# Mutating a minibinder against an anti-sigma factor antagonist

The target is an anti-sigma factor antagonist.

Target sequence: MADNREAVGHGRLTVVRTETDDITVLGLDGEIDHQSVGGLTRALSPADTAAGRRVVVDLSQVTFMDSSGVNALIGAFHSTQTAQGWLRLVGARGAVLRTLQLVGLDTFVPFHPTLEDALAATDPDN

Starting binder sequence: MKKFKKKMKKAKKKIEKAAAKGDKDPEKYKKLFKEVLTIYSEYWEENGSENVGEAGSFLDDIFSSADPVLLELAQ

The predicted pose of the binder on its target:
């Protein structure tokens, strides 16, 4: 596969998908709400990813997120667990971080400050 | 699915009750949302990805109904 990068826009959200070393990296830019979340949910769909679901969602450029983003991430977490993979979040800050902490997602899903940290983290069973 | 729906409806009502009272304590909502996530996670553990669309719609319903308080507390 010469190019594993896909970019889609949906409303005020851009999703850039990169595949590397059996990890799917979703770079998000903009605002996540019920009008824009479709691109994210499609990129997180099991039908669009390889088996052994290892997913990084980079939130560092996300400026707004409501419950639609929360629901998408919760669904993705459980889908990755079913596939014996993992979900890691990068760069959540400000109101986005506080929203995720309020709903308790930070107790289920590792948060990392940078993409480099998320890609370097290892499963304890490695 | 019947047990899951009953638990999710009860959890939603607790959230609605707190919001109707004007409760702004973040720790109360963290507890209530954790209950929702626990119910959802237990469903996934028992059922895998079967009926994920229907179970997901209950999750969507609860968190979308909580958006006003969720966004206010995150400010």

All structures and binding outcomes here are computed, not measured.

## Valine in place of Lys30, threonine in place of Trp44, glutamate in place of Phe63

In the starting baseline, binder Lys30 rests against target Leu102, Trp44 against target His78, and Phe63 against target Ile74 and Val103. With these mutations, the modelled interaction gets much weaker.

The binder docks differently: Val30 meets target Ile74, Phe77 and His78, Glu63 forms a salt bridge with target Arg98, and Thr44 finds no lasting partner. Removing two aromatic side chains probably undermines the original fit.

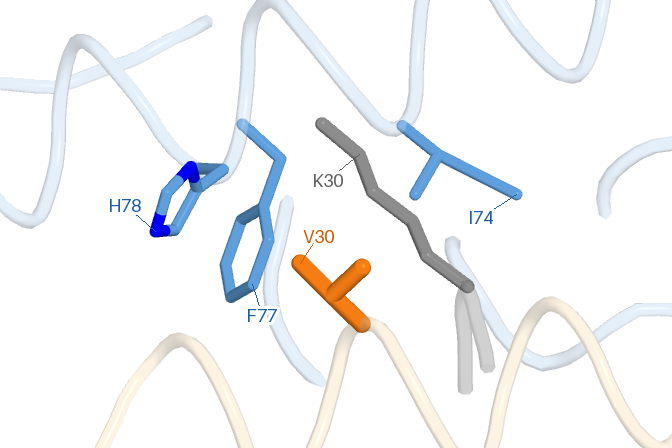
Valine (orange) in place of Lys30 (gray), with target Ile74, Phe77 and His78 (blue) and the old binder overlaid on the new pose. Only one of the repeated predictions is pictured each time, with dashes for its possible hydrogen bonds; a bond that most other predictions lack is treated as absent in the text.

## Phenylalanine in place of Tyr29, isoleucine in place of Phe63

Binder Tyr29 grazes target Leu102, while Phe63 spans target Ile74 and Val103. This candidate comes out behind in the prediction.

Phe29 stays peripheral. Ile63 touches target Val70, Asn71 and Val103 but misses Ile74, suggesting that the ring's reach matters.

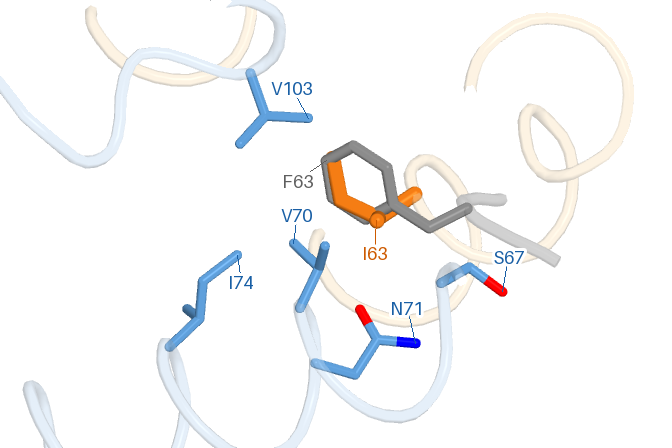
Isoleucine in place of Phe63, with target Val70, Asn71, Ile74 and Val103.

## Glutamine in place of Gly56

Gly56, in the binder's third helix, has no lasting target contact. The modelled interaction gets stronger, and this candidate becomes the baseline.

Gln56 hydrogen-bonds to the backbone of target Asn71. That bond likely helps, as may glutamine's greater preference for helices.

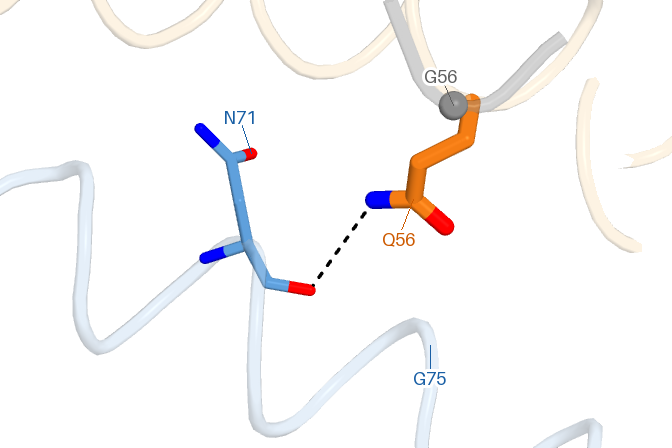
Glutamine in place of Gly56, with target Asn71 and Gly75.

## Threonine in place of Asp67, phenylalanine in place of Leu73

Binder Asp67 hydrogen-bonds to the side chain and backbone of target Ser67, close to the like charge of target Asp66. Binder Leu73 contacts target Leu102. The prediction puts this candidate far behind.

Phe73 keeps that contact, but Thr67 only brushes Ser67. Losing the hydrogen bonds may cost more than relieving the repulsion gains.

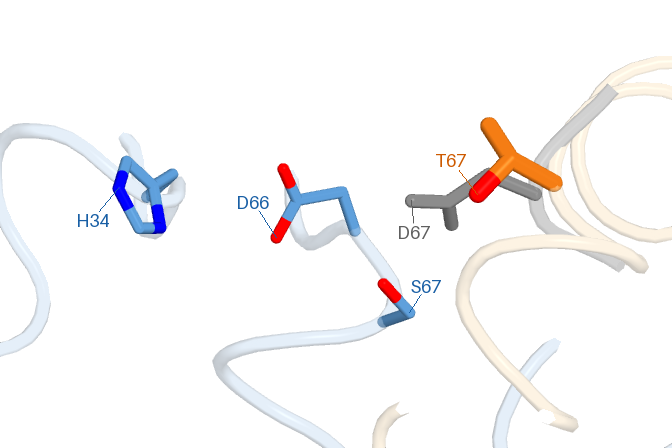
Threonine in place of Asp67, with target Asp66 and Ser67.

## Valine in place of Phe33, glutamine in place of Asp60

Binder Phe33 covers target Leu102 and Val103, and Asp60 hydrogen-bonds to target Asn71. The result is a much weaker modelled interaction.

Gln60 preserves the bond, whereas Val33 reaches only Val103. Reduced hydrophobic coverage is the likelier cause, though neither mutation is tested alone.

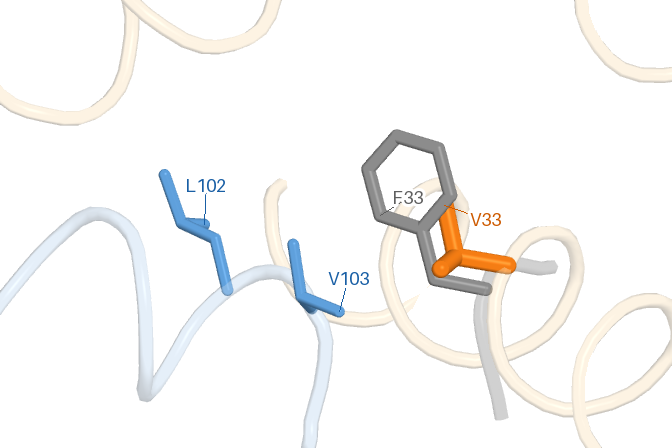
Valine in place of Phe33, with target Leu102 and Val103.

## Phenylalanine in place of Trp44, methionine in place of Asp67 and Gln75

Binder Trp44 lies against target His78, Asp67 bonds to target Ser67, and the terminal Gln75 skims target Arg98. Together, the mutations weaken the modelled interaction.

Phe44 and Met75 keep similar contacts. Met67 leans on target Asp66 and Ser67 without hydrogen bonding, which plausibly contributes to the decline.

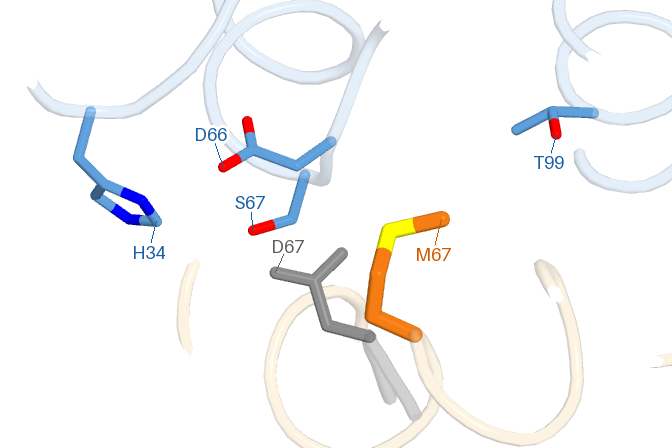
Methionine in place of Asp67, with target Asp66, Ser67 and Thr99.

## Leucine in place of Phe63

The ring of binder Phe63 sits against target Ile74 and Val103. The prediction is essentially unchanged, and the baseline keeps phenylalanine.

Leu63 contacts target Val70 and Asn71 instead, while binder Leu37 picks up target Val103, perhaps compensating.

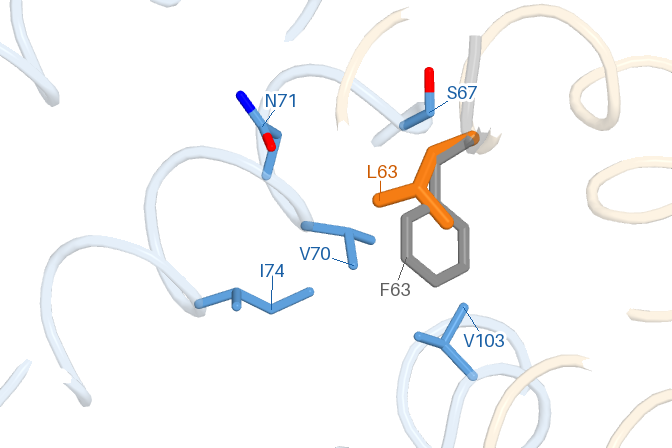
Leucine in place of Phe63, with target Val70, Asn71, Ile74 and Val103.

## Methionine in place of Phe33, leucine in place of Tyr40, tryptophan in place of Phe63

Binder Phe33 contacts target Leu102 and Val103, Tyr40 target Ile74 and His78, and Phe63 target Ile74 and Val103. This candidate falls far behind in the prediction.

The binder shifts. Met33 loses Leu102, Leu40 trades His78 for target Asn71, and Trp63 spreads over target Asp66, Ser67, Val70, Thr99 and Val103. Binder Gln56 loses its hydrogen bond. The bulkier ring may drive the shift, although all three mutations could contribute.

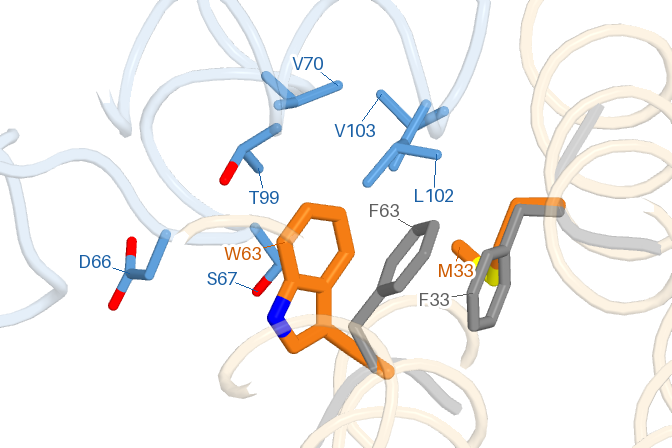
Tryptophan in place of Phe63 and methionine in place of Phe33, with target Val70, Thr99, Leu102 and Val103 and the old binder overlaid on the new pose.

## Leucine in place of Asp67

Binder Asp67, the hydrogen-bonding partner of target Ser67, now changes alone. The modelled interaction becomes much weaker.

Leu67 only grazes target Asp66 and Ser67, and binder Ser41 and Gln56 also lose their bonds to the target. Leucine branches like aspartate but is nonpolar, so polar bonding appears to be what this site needs.

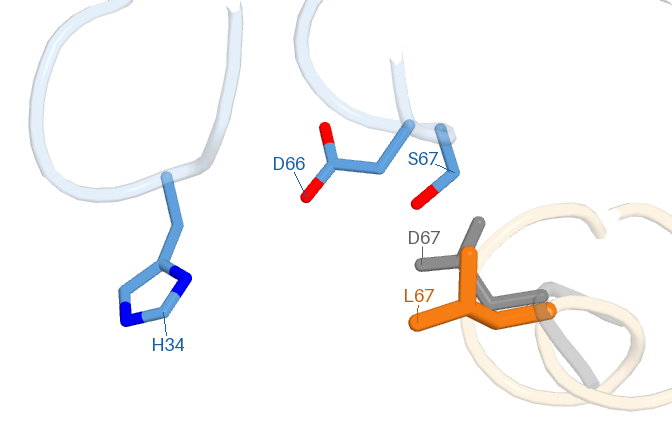
Leucine in place of Asp67, with target Asp66 and Ser67.

## Isoleucine in place of Lys30, tyrosine in place of Gln56, alanine in place of Leu59

Binder Lys30 touches target Leu102, Gln56 bonds to target Asn71, and Leu59 rests on target Ile74. In the prediction, this combination lands far behind.

Ile30 and Tyr56 preserve those contacts, and Tyr56 adds target Gly75. Ala59 no longer reaches Ile74, so a packing gap is a reasonable suspect.

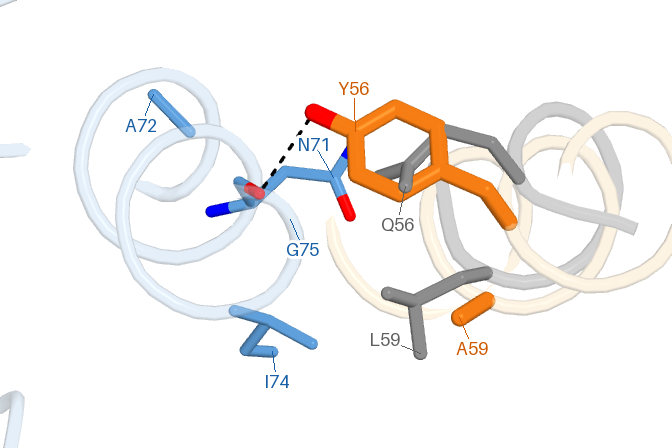
Tyrosine in place of Gln56 and alanine in place of Leu59, with target Asn71, Ile74 and Gly75.

## Leucine in place of Asp60, asparagine in place of Asp67

These binder aspartates hydrogen-bond to target Asn71 and Ser67, respectively. The modelled interaction holds about level, and neither mutation is carried forward.

Leu60 touches Asn71 and bonds to it through its own backbone. Asn67 keeps both bonds to Ser67, suggesting that they matter more than charge. Contacts lost along the binder's second helix may offset any relief from repulsion.

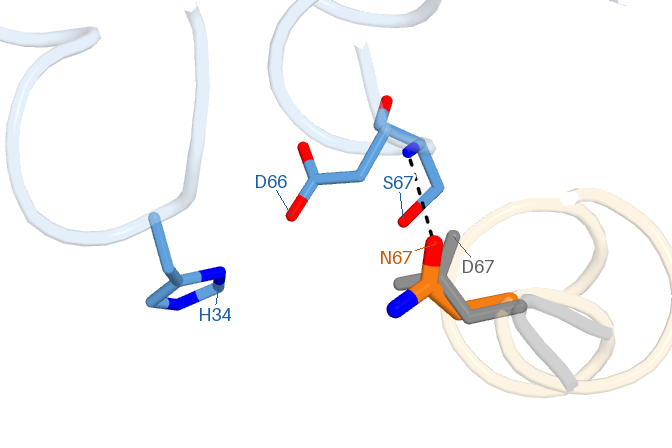
Asparagine in place of Asp67, with target Asp66 and Ser67.

## Isoleucine in place of Lys34 and Leu59

Lys34, in the binder's second helix, hardly reaches target Val103, while Leu59 contacts target Ile74. This candidate comes out ahead in the prediction, and both mutations join the baseline.

Ile34 settles against target Gly104, and Ile59 retains Ile74. Binder Lys30 also gains a hydrogen bond to the backbone of target Gln101. A closer fit around the Gly104 loop may explain the gain, but neither mutation can be credited separately.

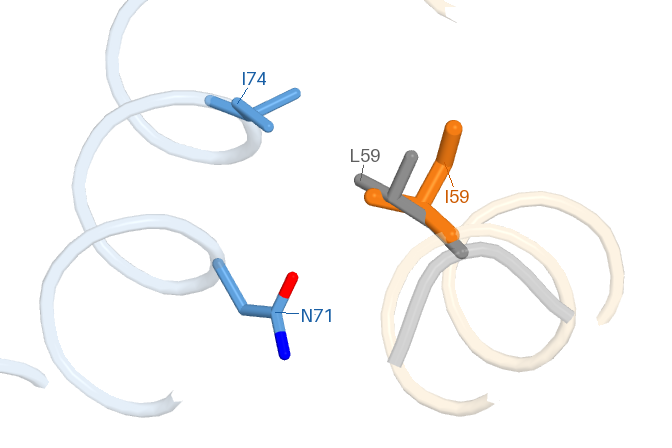
Isoleucine in place of Leu59, with target Asn71 and Ile74.

## Tyrosine in place of Phe33, threonine in place of Ile34, proline in place of Ala74

Binder Phe33 and Ile34 cover target Leu102 through Gly104. Binder Ala74 touches target Arg98 and Thr99, and its backbone bonds to that arginine. The modelled interaction weakens sharply.

Tyr33 keeps only target Val103, Thr34 makes glancing contacts, and Pro74 disengages. Added polarity on a hydrophobic patch and proline's tendency to disrupt helices could both be responsible.

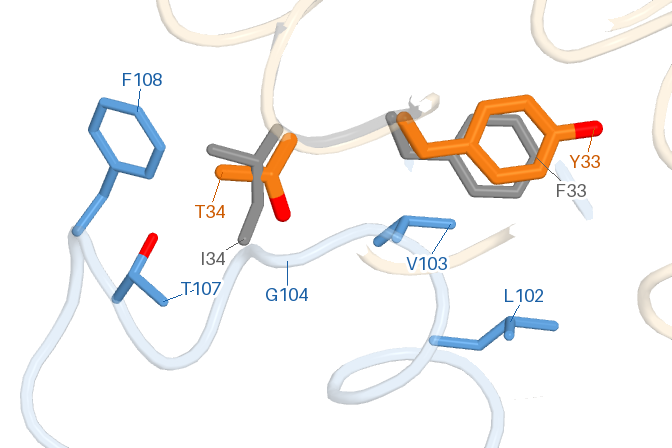
Threonine in place of Ile34 and tyrosine in place of Phe33, with target Leu102, Val103, Gly104 and Phe108.

## Leucine in place of Phe63 on the updated baseline

Binder Phe63 now touches target Val70 as well as Ile74 and Val103. The candidate comes out behind in the prediction.

Leu63 again meets target Val70 and Asn71. This time binder Leu37 gains no contact, and Phe33 loses target Leu102, which may explain why a previously neutral mutation now has a cost.

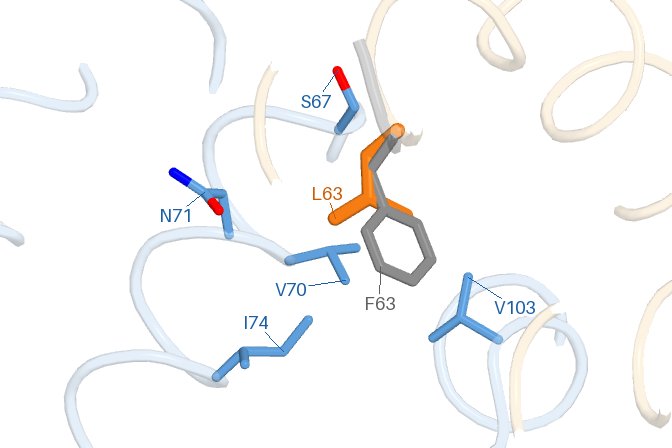
Leucine in place of Phe63, with target Val70, Asn71, Ile74 and Val103.

## Arginine in place of Lys30, isoleucine in place of Leu70, glutamine in place of Leu71

Binder Lys30 now bonds to the backbone of target Gln101, touches target Leu102 and Gly104, and forms a salt bridge with target Asp106. Binder Leu70 contacts target Leu102 and Val103, and Leu71 target Phe64 and Asp66. The modelled interaction strengthens, so all three mutations enter the baseline.

Arg30 keeps both polar links, and Ile70 the same partners. Gln71 stays against Phe64 and adds a hydrogen bond to the backbone of target Met65. An amide may suit this loop's exposed backbone, though its effect is not isolated.

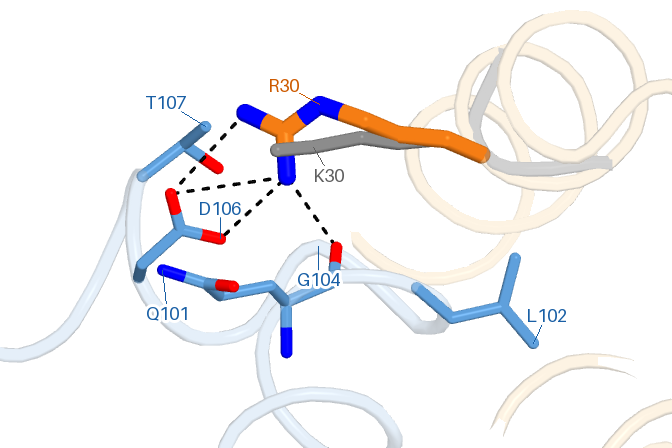
Arginine in place of Lys30, with target Gln101 and Asp106.

## Arginine in place of Leu37, leucine in place of Asp67, tyrosine in place of Ala74

Binder Leu37 nestles among target Ile74, Gly104 and Phe108, while Asp67 bonds to target Ser67 and Ala74 to target Arg98. The prediction leaves this candidate far behind.

Arg37 retains only Phe108, Leu67 touches target Ser67 and Thr99 without bonding, and Tyr74 moves to target Leu102. Leu67 was already costly alone, and a charge in the hydrophobic patch probably adds to the loss.

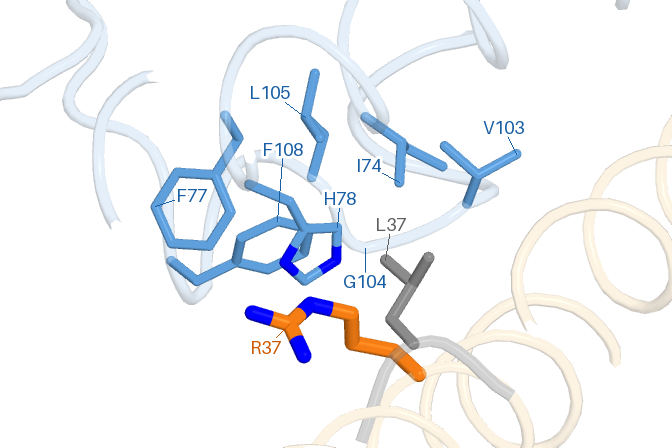
Arginine in place of Leu37, with target Ile74, Gly104 and Phe108.

## The resulting design and what the target favors

The best design carries Arg30, Ile34, Gln56, Ile59, Ile70 and Gln71, and comes out far ahead of the start in the prediction.

Final binder sequence: MKKFKKKMKKAKKKIEKAAAKGDKDPEKYRKLFIEVLTIYSEYWEENGSENVGEAQSFIDDIFSSADPVIQELAQ

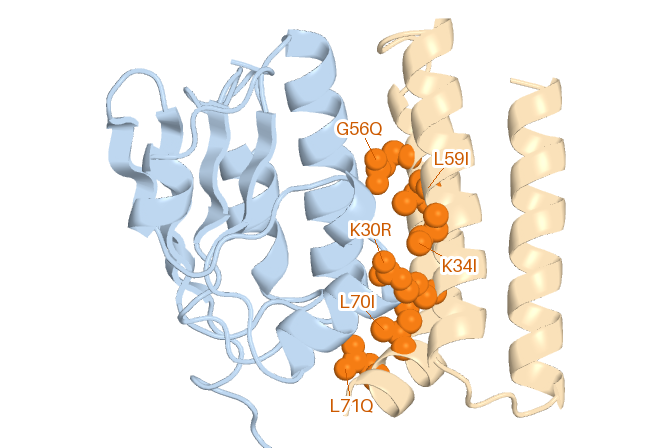
The final complex, with the target pale blue, the binder pale orange and the mutated side chains as orange spheres.

The predictions favor a hydrophobic face on the binder's second and third helices, covering target Ile74, Leu102, Val103 and Gly104. It uses phenylalanine at binder positions 33 and 63, and leucine or isoleucine at 34, 37, 59, 70 and 73. Beside it, the binder's aromatic Tyr40 and Trp44 meet target His78.

Around that face, the predictions favor polar side chains that reach the target's backbone: glutamine at binder position 56 and possibly 71, and a long, positive residue at 30, which also pairs with target Asp106. Binder position 67 does best with aspartate or asparagine bonded to target Ser67.

They disfavor losing those Ser67 bonds and, on the evidence of combined mutations, shrinking binder residues 33 or 59, placing charge at 37 or 63, or putting proline or tyrosine at 74.